The binder covers a mostly helical surface of a HEAT repeat protein from Sphingomonadaceae, where aromatic and small nonpolar side chains lie among many acidic ones.

Target sequence: MFEDEIVEKLRRLEVTDCHQERNSLALELSDTKDPRLFDSLVRLIQRPELLNNRGTLLYCLENYDCSSIVDLLVHLVETGNFEVSAAAEIILDEQRLRQP

The binder is a nanobody of 126 residues, numbered sequentially along the chain rather than by an antibody scheme.

Starting design: EVQLVESGGGVVQPGGSLRLSCAASGFIFSNRSMYWYRQAAGIERELIASITMGGKTNYVKSVKGRFTISRDNSENTMYLQMNSLRAEDTGLYYCAKLTKESLGNLANGEPPLFYWGQGTLVTVSS

Modelled complex:
């Protein structure tokens, strides 16, 4: 995937109102391992209007070191629906991230 | 390797009580939601109760008010206190933990995948 293509998909990822398009873009960008996707994913999972449509975004997040967002992941475990909560706790467990 | 070992099953009369335990190892227990499932003869396993890493509990309607799920993170153990037992509670009881593969399944709208224990048998009969 070319640089211009990645930049445009990152832009579209953040502005699209379509859950299917957002999820597809996140999955596609995740294959590139581009570090800019991490920042976009962290912003997106914090948007209250996405609420129960964040499962794919969390799935993509597991490909990244999440040590900087432990508190956010714990918050998602506590406040998310089954899908969001399960995804966040799997990331915490698989990356061995826990506050003592 | 993830291991879940259930215990505490047995034979009890209707109206009686049992306390099941699930000893867990091979993962950070305090970071995981845990689940109790049961399986009656000829029926698929059914979720009956869950407890989150923070201690939030959920129950299916048929056991709510009679069963209490709890956890002791210092002992890596989950419990199910079963009171007012009925004949329809007879079955094999499993503790369960989501696999990491569940993350992809849930993202695709597919059923979650679990690690299971061997199960402990509960028989409610007179």
């Amino acid at each position: 995937m070319f640089e211009d293509e990645i930049v445009e998909k990152l832009r579209r990822l953040e502005v699209t109102d379509c859950h299917q398009e957002r999820n597809s873009l996140a999955l596609e960008l995740s294959d590139t391992k581009d570090p800019r996707l991490f920042d976009s994913l962290v912003r997106l999972i914090q948007r209250p209007e996405l609420l129960n449509n964040r499962g794919t975004l969390l799935y993509c997040l597991e490909n990244y070191d999440c040590s900087s967002i432990v508190d956010l992941l714990v918050h998602l475990v506590e406040t998310g629906n089954f899908e969001v909560s399960a995804a966040a706790e799997i990331i915490l467990d698989e990356q061995r991230l826990r506050q003592p | 390797e993830v291991q879940l070992v259930e215990s505490g099953g047995g034979v009890v009369q209707p109206g009686g009580s049992l306390r099941l335990s699930c000893a867990a190892s091979g993962f950070i227990f305090s970071n995981r939601s845990m689940y109790w499932y049961r399986q009656a003869a000829g029926i698929e396993r059914e979720l009956i109760a869950s407890i989150t890493m923070g201690g939030k509990t959920n129950y299916v309607k048929s056991v709510k008010g009679r069963f209490t799920i709890s956890r002791d993170n210092s002992e890596n153990t989950m419990y199910l206190q079963m009171n007012s037992l009925r004949a329809e509670d007879t079955g094999l009881y499993y503790c369960a933990k989501l696999t990491k593969e569940s993350l992809g399944n849930l993202a695709n709208g597919e059923p979650p995948l679990f690690y299971w224990g061997q199960g402990t048998l509960v028989t409610v009969s007179s």

All structures and binding changes here are computed predictions, not measurements.

At the start, the binder's CDR3 lies over the target's Y59, F82, A86, A87 and I90, while CDR1 meets the acidic E89 and D93, and CDR2 touches V77 and L92. Each round edits the working design, meaning the best sequence so far, and is judged against it.

We begin with L103F in CDR3, where the leucine sits among the target's Y59, E62, A87 and I90. What the edit does to predicted binding is weaken it, so leucine stays. The variant cannot be placed on the target with confidence, which leaves no contacts to read. My guess is that a rigid ring fits this space less well than a smaller, more flexible side chain.

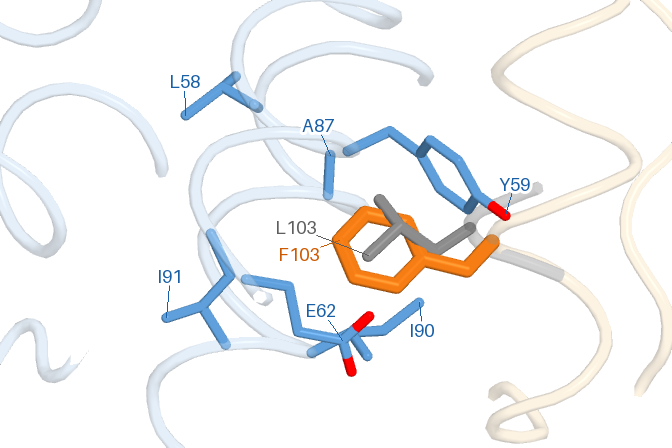
L103F, with the old side chain in gray, the new one in orange, and target residues including Y59, E62, A87 and I90 in blue. Here and below, any dashes link polar atoms that lie close in one sampled model; only those that persist from model to model count as bonds in the text.

K56R changes a CDR2 lysine that has no lasting contact with the target. Once it is in the sequence, predicted affinity is far higher, and this becomes the working design. The arginine rests on the target's E78 and hydrogen-bonds to the backbone of V77, E78 and G80. The binder's T52 also gains a hydrogen bond to E78, while its N31 loses one to the target's L97 backbone. A guanidinium group can reach several carbonyls at once, which may help seat CDR2.

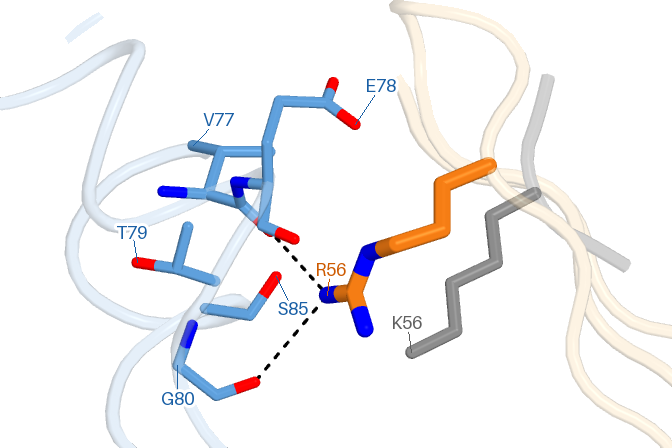
K56R beside the target's V77, E78 and G80.

In CDR1, N31L replaces an asparagine that now lies against the target's R98 and hydrogen-bonds to its backbone. As modelled, this binder falls far short of the working design and is set aside. Leucine still touches R98, but its side chain cannot make the hydrogen bond. That loss or the leucine's branched shape could be responsible, and this round cannot separate them.

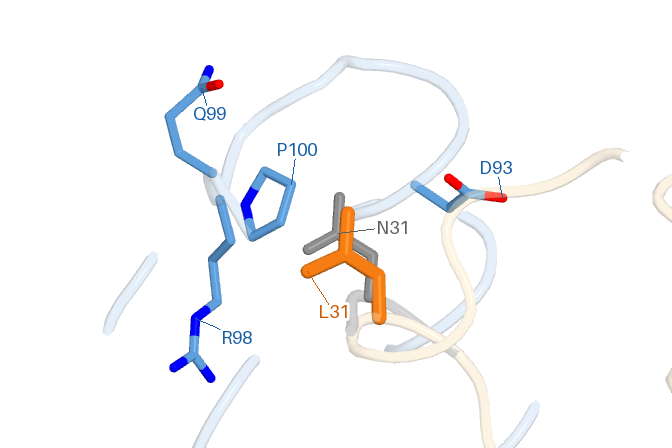
N31L near the target's D93, R98 and P100.

The next round pairs I28R in CDR1 with L106F in CDR3. The isoleucine only grazes the target's P100, and the leucine lies on its F82 and E83. Together the edits strengthen predicted binding, and both are carried forward. R28 forms a salt bridge with the target's D93 and hydrogen-bonds to its backbone, though it also lies against the like-charged R96. F106 keeps the leucine's partners and reaches the target's A86 as well. Either the charge pair or the broader nonpolar contact could account for the gain.

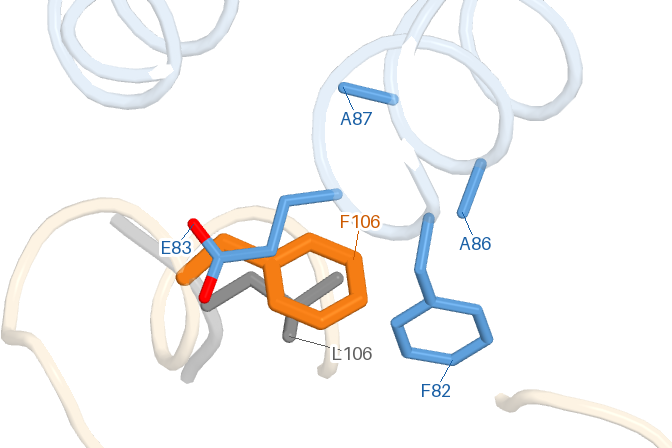
L106F with the target's F82, E83 and A86.

F106V then swaps that ring, which spans the target's F82, E83 and A86, for a short branched side chain. With valine in place, affinity is expected to be lower, and phenylalanine is retained. Only the contact with E83 survives, suggesting that this position needs enough reach to cover the nonpolar surface at F82 and A86.

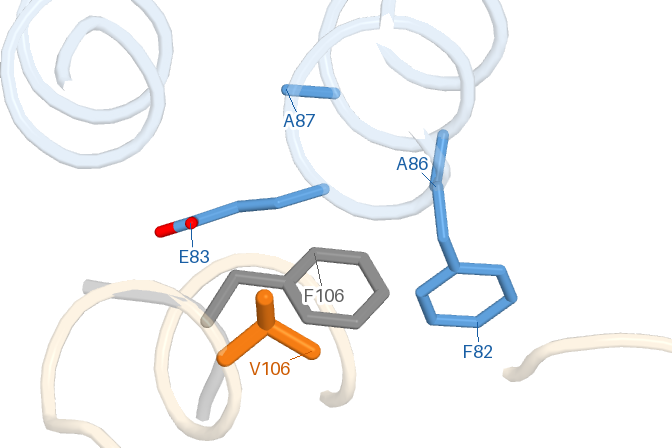
F106V with the target's F82, E83 and A86.

S33R alters a CDR1 serine that hydrogen-bonds to the target's E89 through both side chain and backbone. The variant is predicted to underperform the working design by a wide margin and is dropped. Its contacts look attractive: arginine keeps the backbone bond, forms a salt bridge with E89 and hydrogen-bonds to the target's S85. However, the binder's L98 comes off the target's F82, so making room for the long side chain may disturb packing elsewhere.

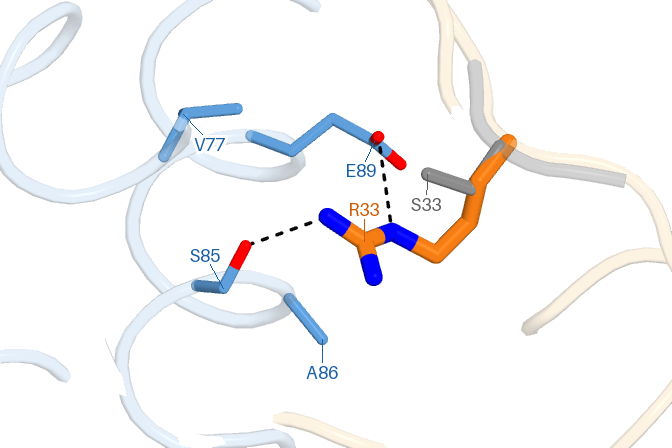
S33R near the target's S85 and E89.

Back in CDR2, R56L removes the arginine that bonds to the backbone of the target's V77 and E78. The edit leaves computed binding about as it is, and the working design keeps arginine. Leucine merely brushes E78, so those hydrogen bonds appear dispensable. The contacts therefore do not explain why arginine does so much better than lysine.

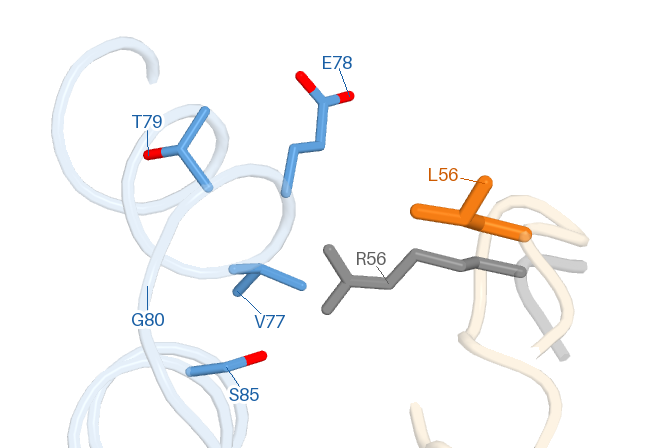
R56L beside the target's V77, E78 and G80.

N31Q adds one carbon to the binder's asparagine, which in the current pose rests on the target's D93. With glutamine there, predicted affinity is essentially unchanged, and the edit is not taken up. Glutamine rests on D93 too, so this site seems to accommodate either amide.

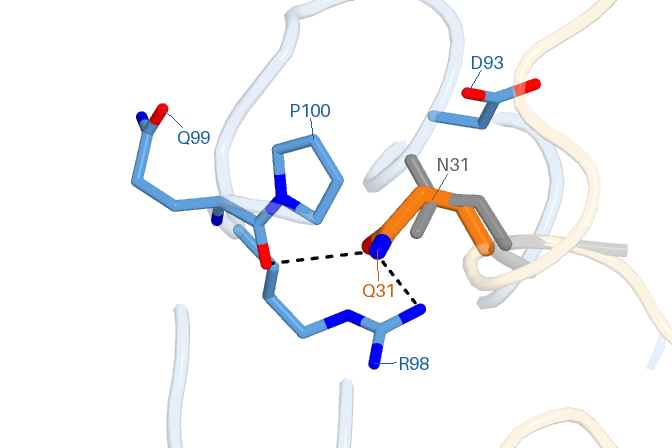
N31Q near the target's D93, R98 and P100.

S102G removes the side chain of a CDR3 serine that makes only glancing contact with the target's I90. The modelled binder underperforms the working design, so serine remains. Glycine has no stable contact, and although the binder's K100 gains a salt bridge to the target's E94, its L103 leaves the target's E62 and its A107 loses a backbone hydrogen bond to the target's T56. Glycine's extra freedom probably loosens the loop that positions these residues.

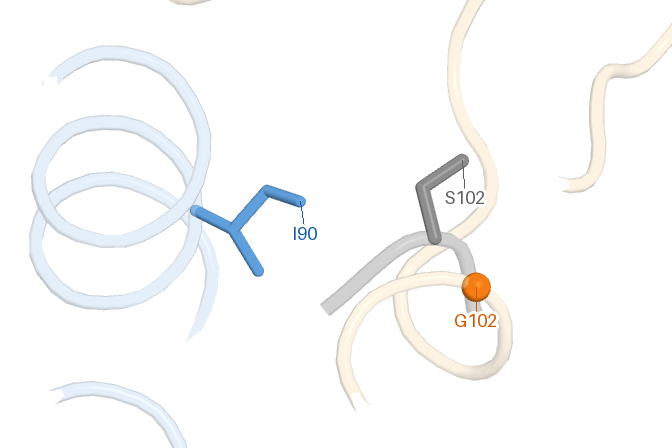
S102G next to the target's I90.

Y35F takes the hydroxyl off a CDR1 tyrosine that leans on the target's F82. The effect on predicted binding is negligible, and tyrosine is kept. Phenylalanine meets F82 as well, which implies that the ring supplies the useful contact.

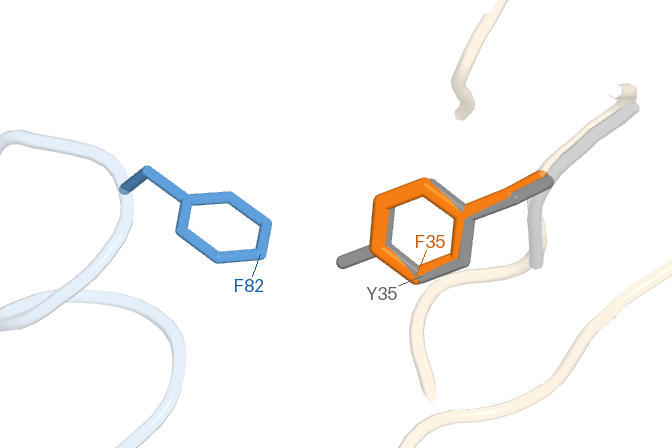
Y35F next to the target's F82.

R28D and P112M come together. The arginine pairs with the target's D93 and lies along R96, while the CDR3 proline sits on the target's F82. Once both edits are in, expected affinity is far lower, and neither is kept. No reliable pose emerges. Aspartate might be repelled by D93, or losing proline might relax CDR3, but the two effects cannot be told apart.

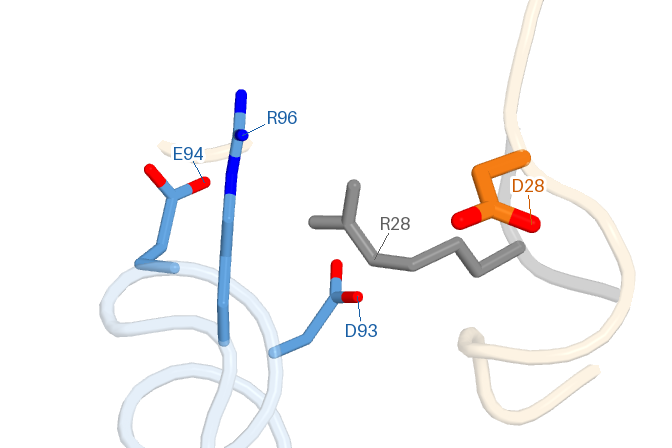
R28D with the target's D93, E94 and R96.

S33Y puts an aromatic ring in place of the serine that hydrogen-bonds to the target's E89. In the prediction, this binder does far worse than the working design and is discarded. Its placement is too uncertain to show contacts, but taken with arginine, the result suggests limited room at position 33.

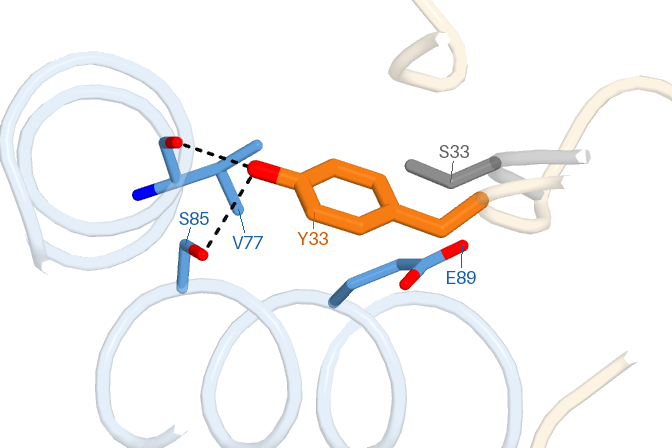
S33Y near the target's V77, S85 and E89.

F106R and A107Q change neighbours in CDR3. The phenylalanine covers the target's F82, E83 and A86, while the alanine touches its T56 and Y59 and makes a backbone hydrogen bond to T56. The pair weakens predicted binding sharply, so the working design stands. R106 loses A86 and forms no salt bridge with E83. Q107 hydrogen-bonds to T56 and E83 but gives up the backbone bond. Long polar side chains seem a poor match for this partly nonpolar patch, though either edit could carry most of the cost.

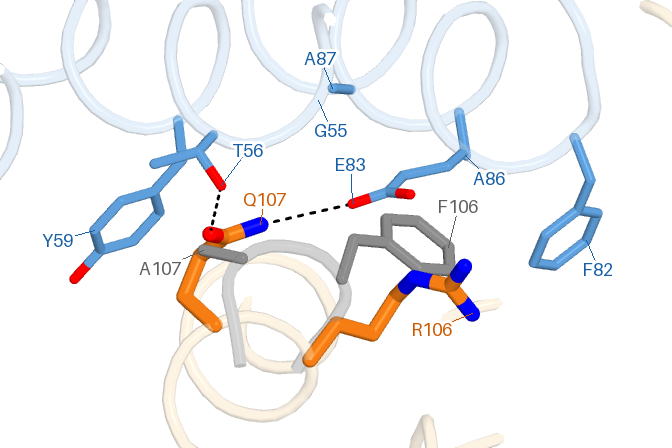
F106R and A107Q with the target's T56, Y59, F82, E83 and A86.

S33N exchanges the serine bonded to the target's E89 for a slightly larger amide. With this edit, computed affinity is higher, and it joins the working design. Asparagine lies against E89 and hydrogen-bonds to the target's S85. CDR2 also engages more fully, with T52 and the G54 backbone bonding to the target's E78, and M53 reaching its V74. The binder's L98 leaves the target's F82 here too, so that loss alone cannot explain the arginine result. More likely, a compact polar residue fits where bulky ones do not.

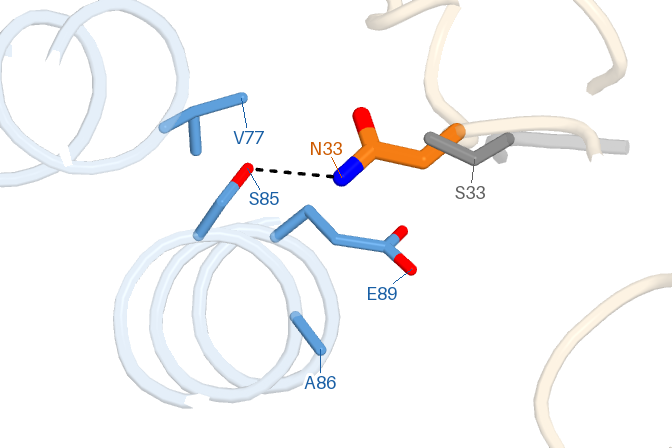
S33N near the target's V77, S85 and E89.

R28H replaces the arginine that forms a salt bridge with the target's D93 and sits close to its R96. The variant is predicted to perform like the working design, which keeps arginine. Histidine makes no persistent contact, so the salt bridge may be worth little, perhaps because repulsion from R96 offsets it. This hints that L106F matters more in the earlier pair, although that edit is not tested alone.

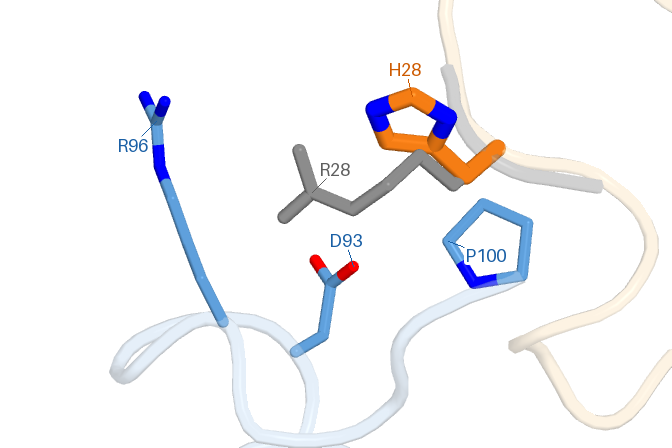
R28H with the target's D93, R96 and P100.

In CDR2, T52L alters a threonine that both touches and hydrogen-bonds to the target's E78. What this does to modelled binding is weaken it, and threonine stays. Leucine only skims the target's V77, E78 and S85, and the binder's R56 slips off E78. A small hydroxyl-bearing residue probably suits that carboxylate better than a larger hydrocarbon.

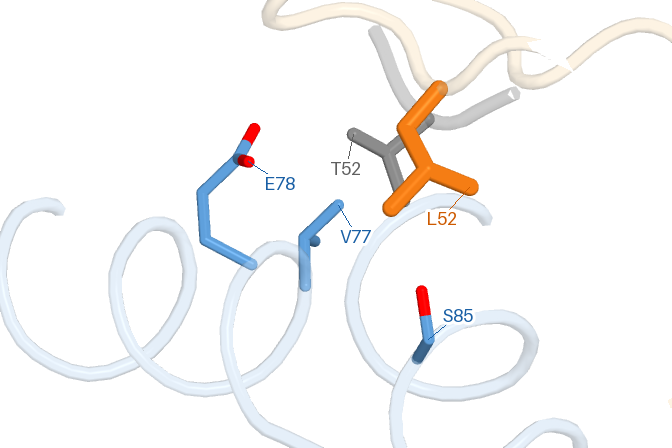
T52L beside the target's V77, E78 and S85.

L103E puts an acid in place of the leucine nestled among the target's Y59, E62, A87 and I90. Once it is in the sequence, predicted affinity is much lower, and the edit is rejected. There is no trustworthy pose to inspect, but partly burying a carboxylate among nonpolar groups, next to the acidic E62, would plausibly be costly.

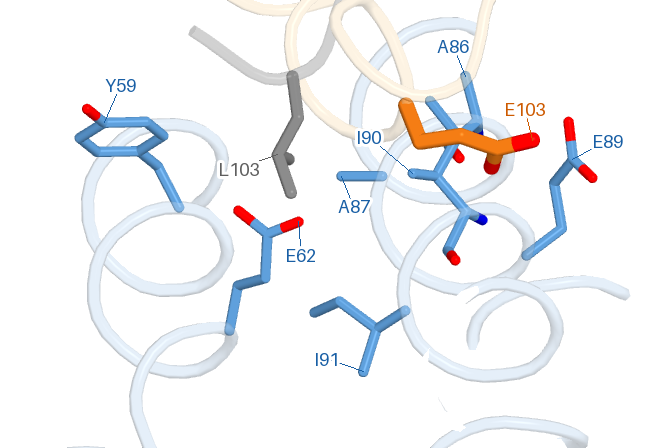
L103E laid onto the earlier design's pose, with the target's Y59, E62, A87 and I90.

N31M changes the asparagine that is once again touching the target's R98 and bonding to its backbone. As computed, the binder roughly matches the working design, so asparagine is kept. Methionine gives up the hydrogen bond but contacts the target's L92 as well as R98. Since glutamine is also tolerated, leucine's trouble may lie in its shape more than its lack of polarity, though each is tested in a different background.

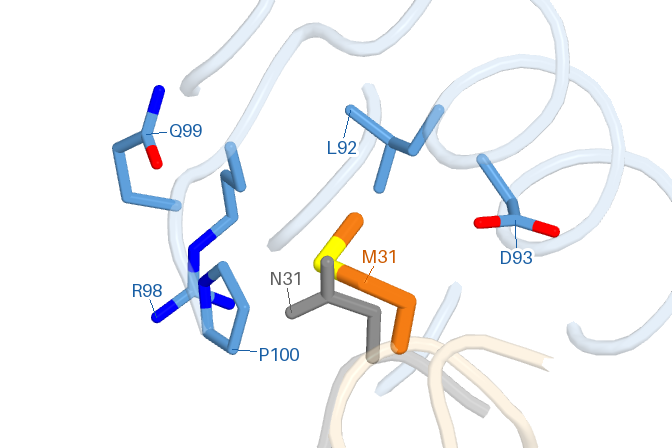
N31M near the target's L92, D93 and R98.

The best design of the series carries I28R, S33N, K56R and L106F. It has a confidently modelled interface and is predicted to bind far better than the start.

Final design: EVQLVESGGGVVQPGGSLRLSCAASGFRFSNRNMYWYRQAAGIERELIASITMGGRTNYVKSVKGRFTISRDNSENTMYLQMNSLRAEDTGLYYCAKLTKESLGNFANGEPPLFYWGQGTLVTVSS

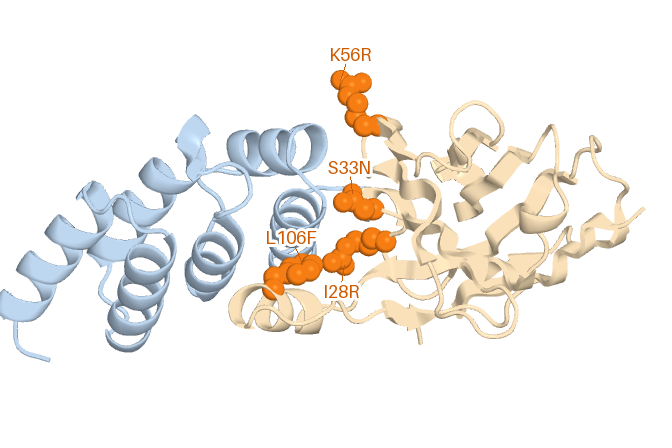
The whole final complex, with the target in pale blue, the binder in pale orange, and side chains that differ from the start as orange spheres.

For this target, the predictions favor well-fitted nonpolar side chains in CDR3. Binder position 103 prefers leucine to a ring or an acid against the target's Y59, A87 and I90. Position 106 does best with a large hydrophobic residue over the target's F82 and A86, alongside a small alanine at 107. The binder's P112 and an aromatic ring at 35 also cover F82, and serine at 102 appears to support the loop better than glycine.

Around that patch, the predictions favor compact polar residues: asparagine at binder position 33 facing the target's S85 and E89, and threonine at 52 facing its E78. The binder's R32 pairs with the target's E89 and D93 in both the starting and final designs, though no edit tests it. Position 56 does better with arginine than lysine but accepts leucine, 28 takes arginine or histidine, and 31 tolerates asparagine, glutamine or methionine. The changes to avoid are bulk at 33, leucine at 31 or 52, a short side chain at 106, and the pairs R28D with P112M and F106R with A107Q. Acidic as this surface is, an added positive charge is no guarantee of better predicted binding, and the side chain has to fit first.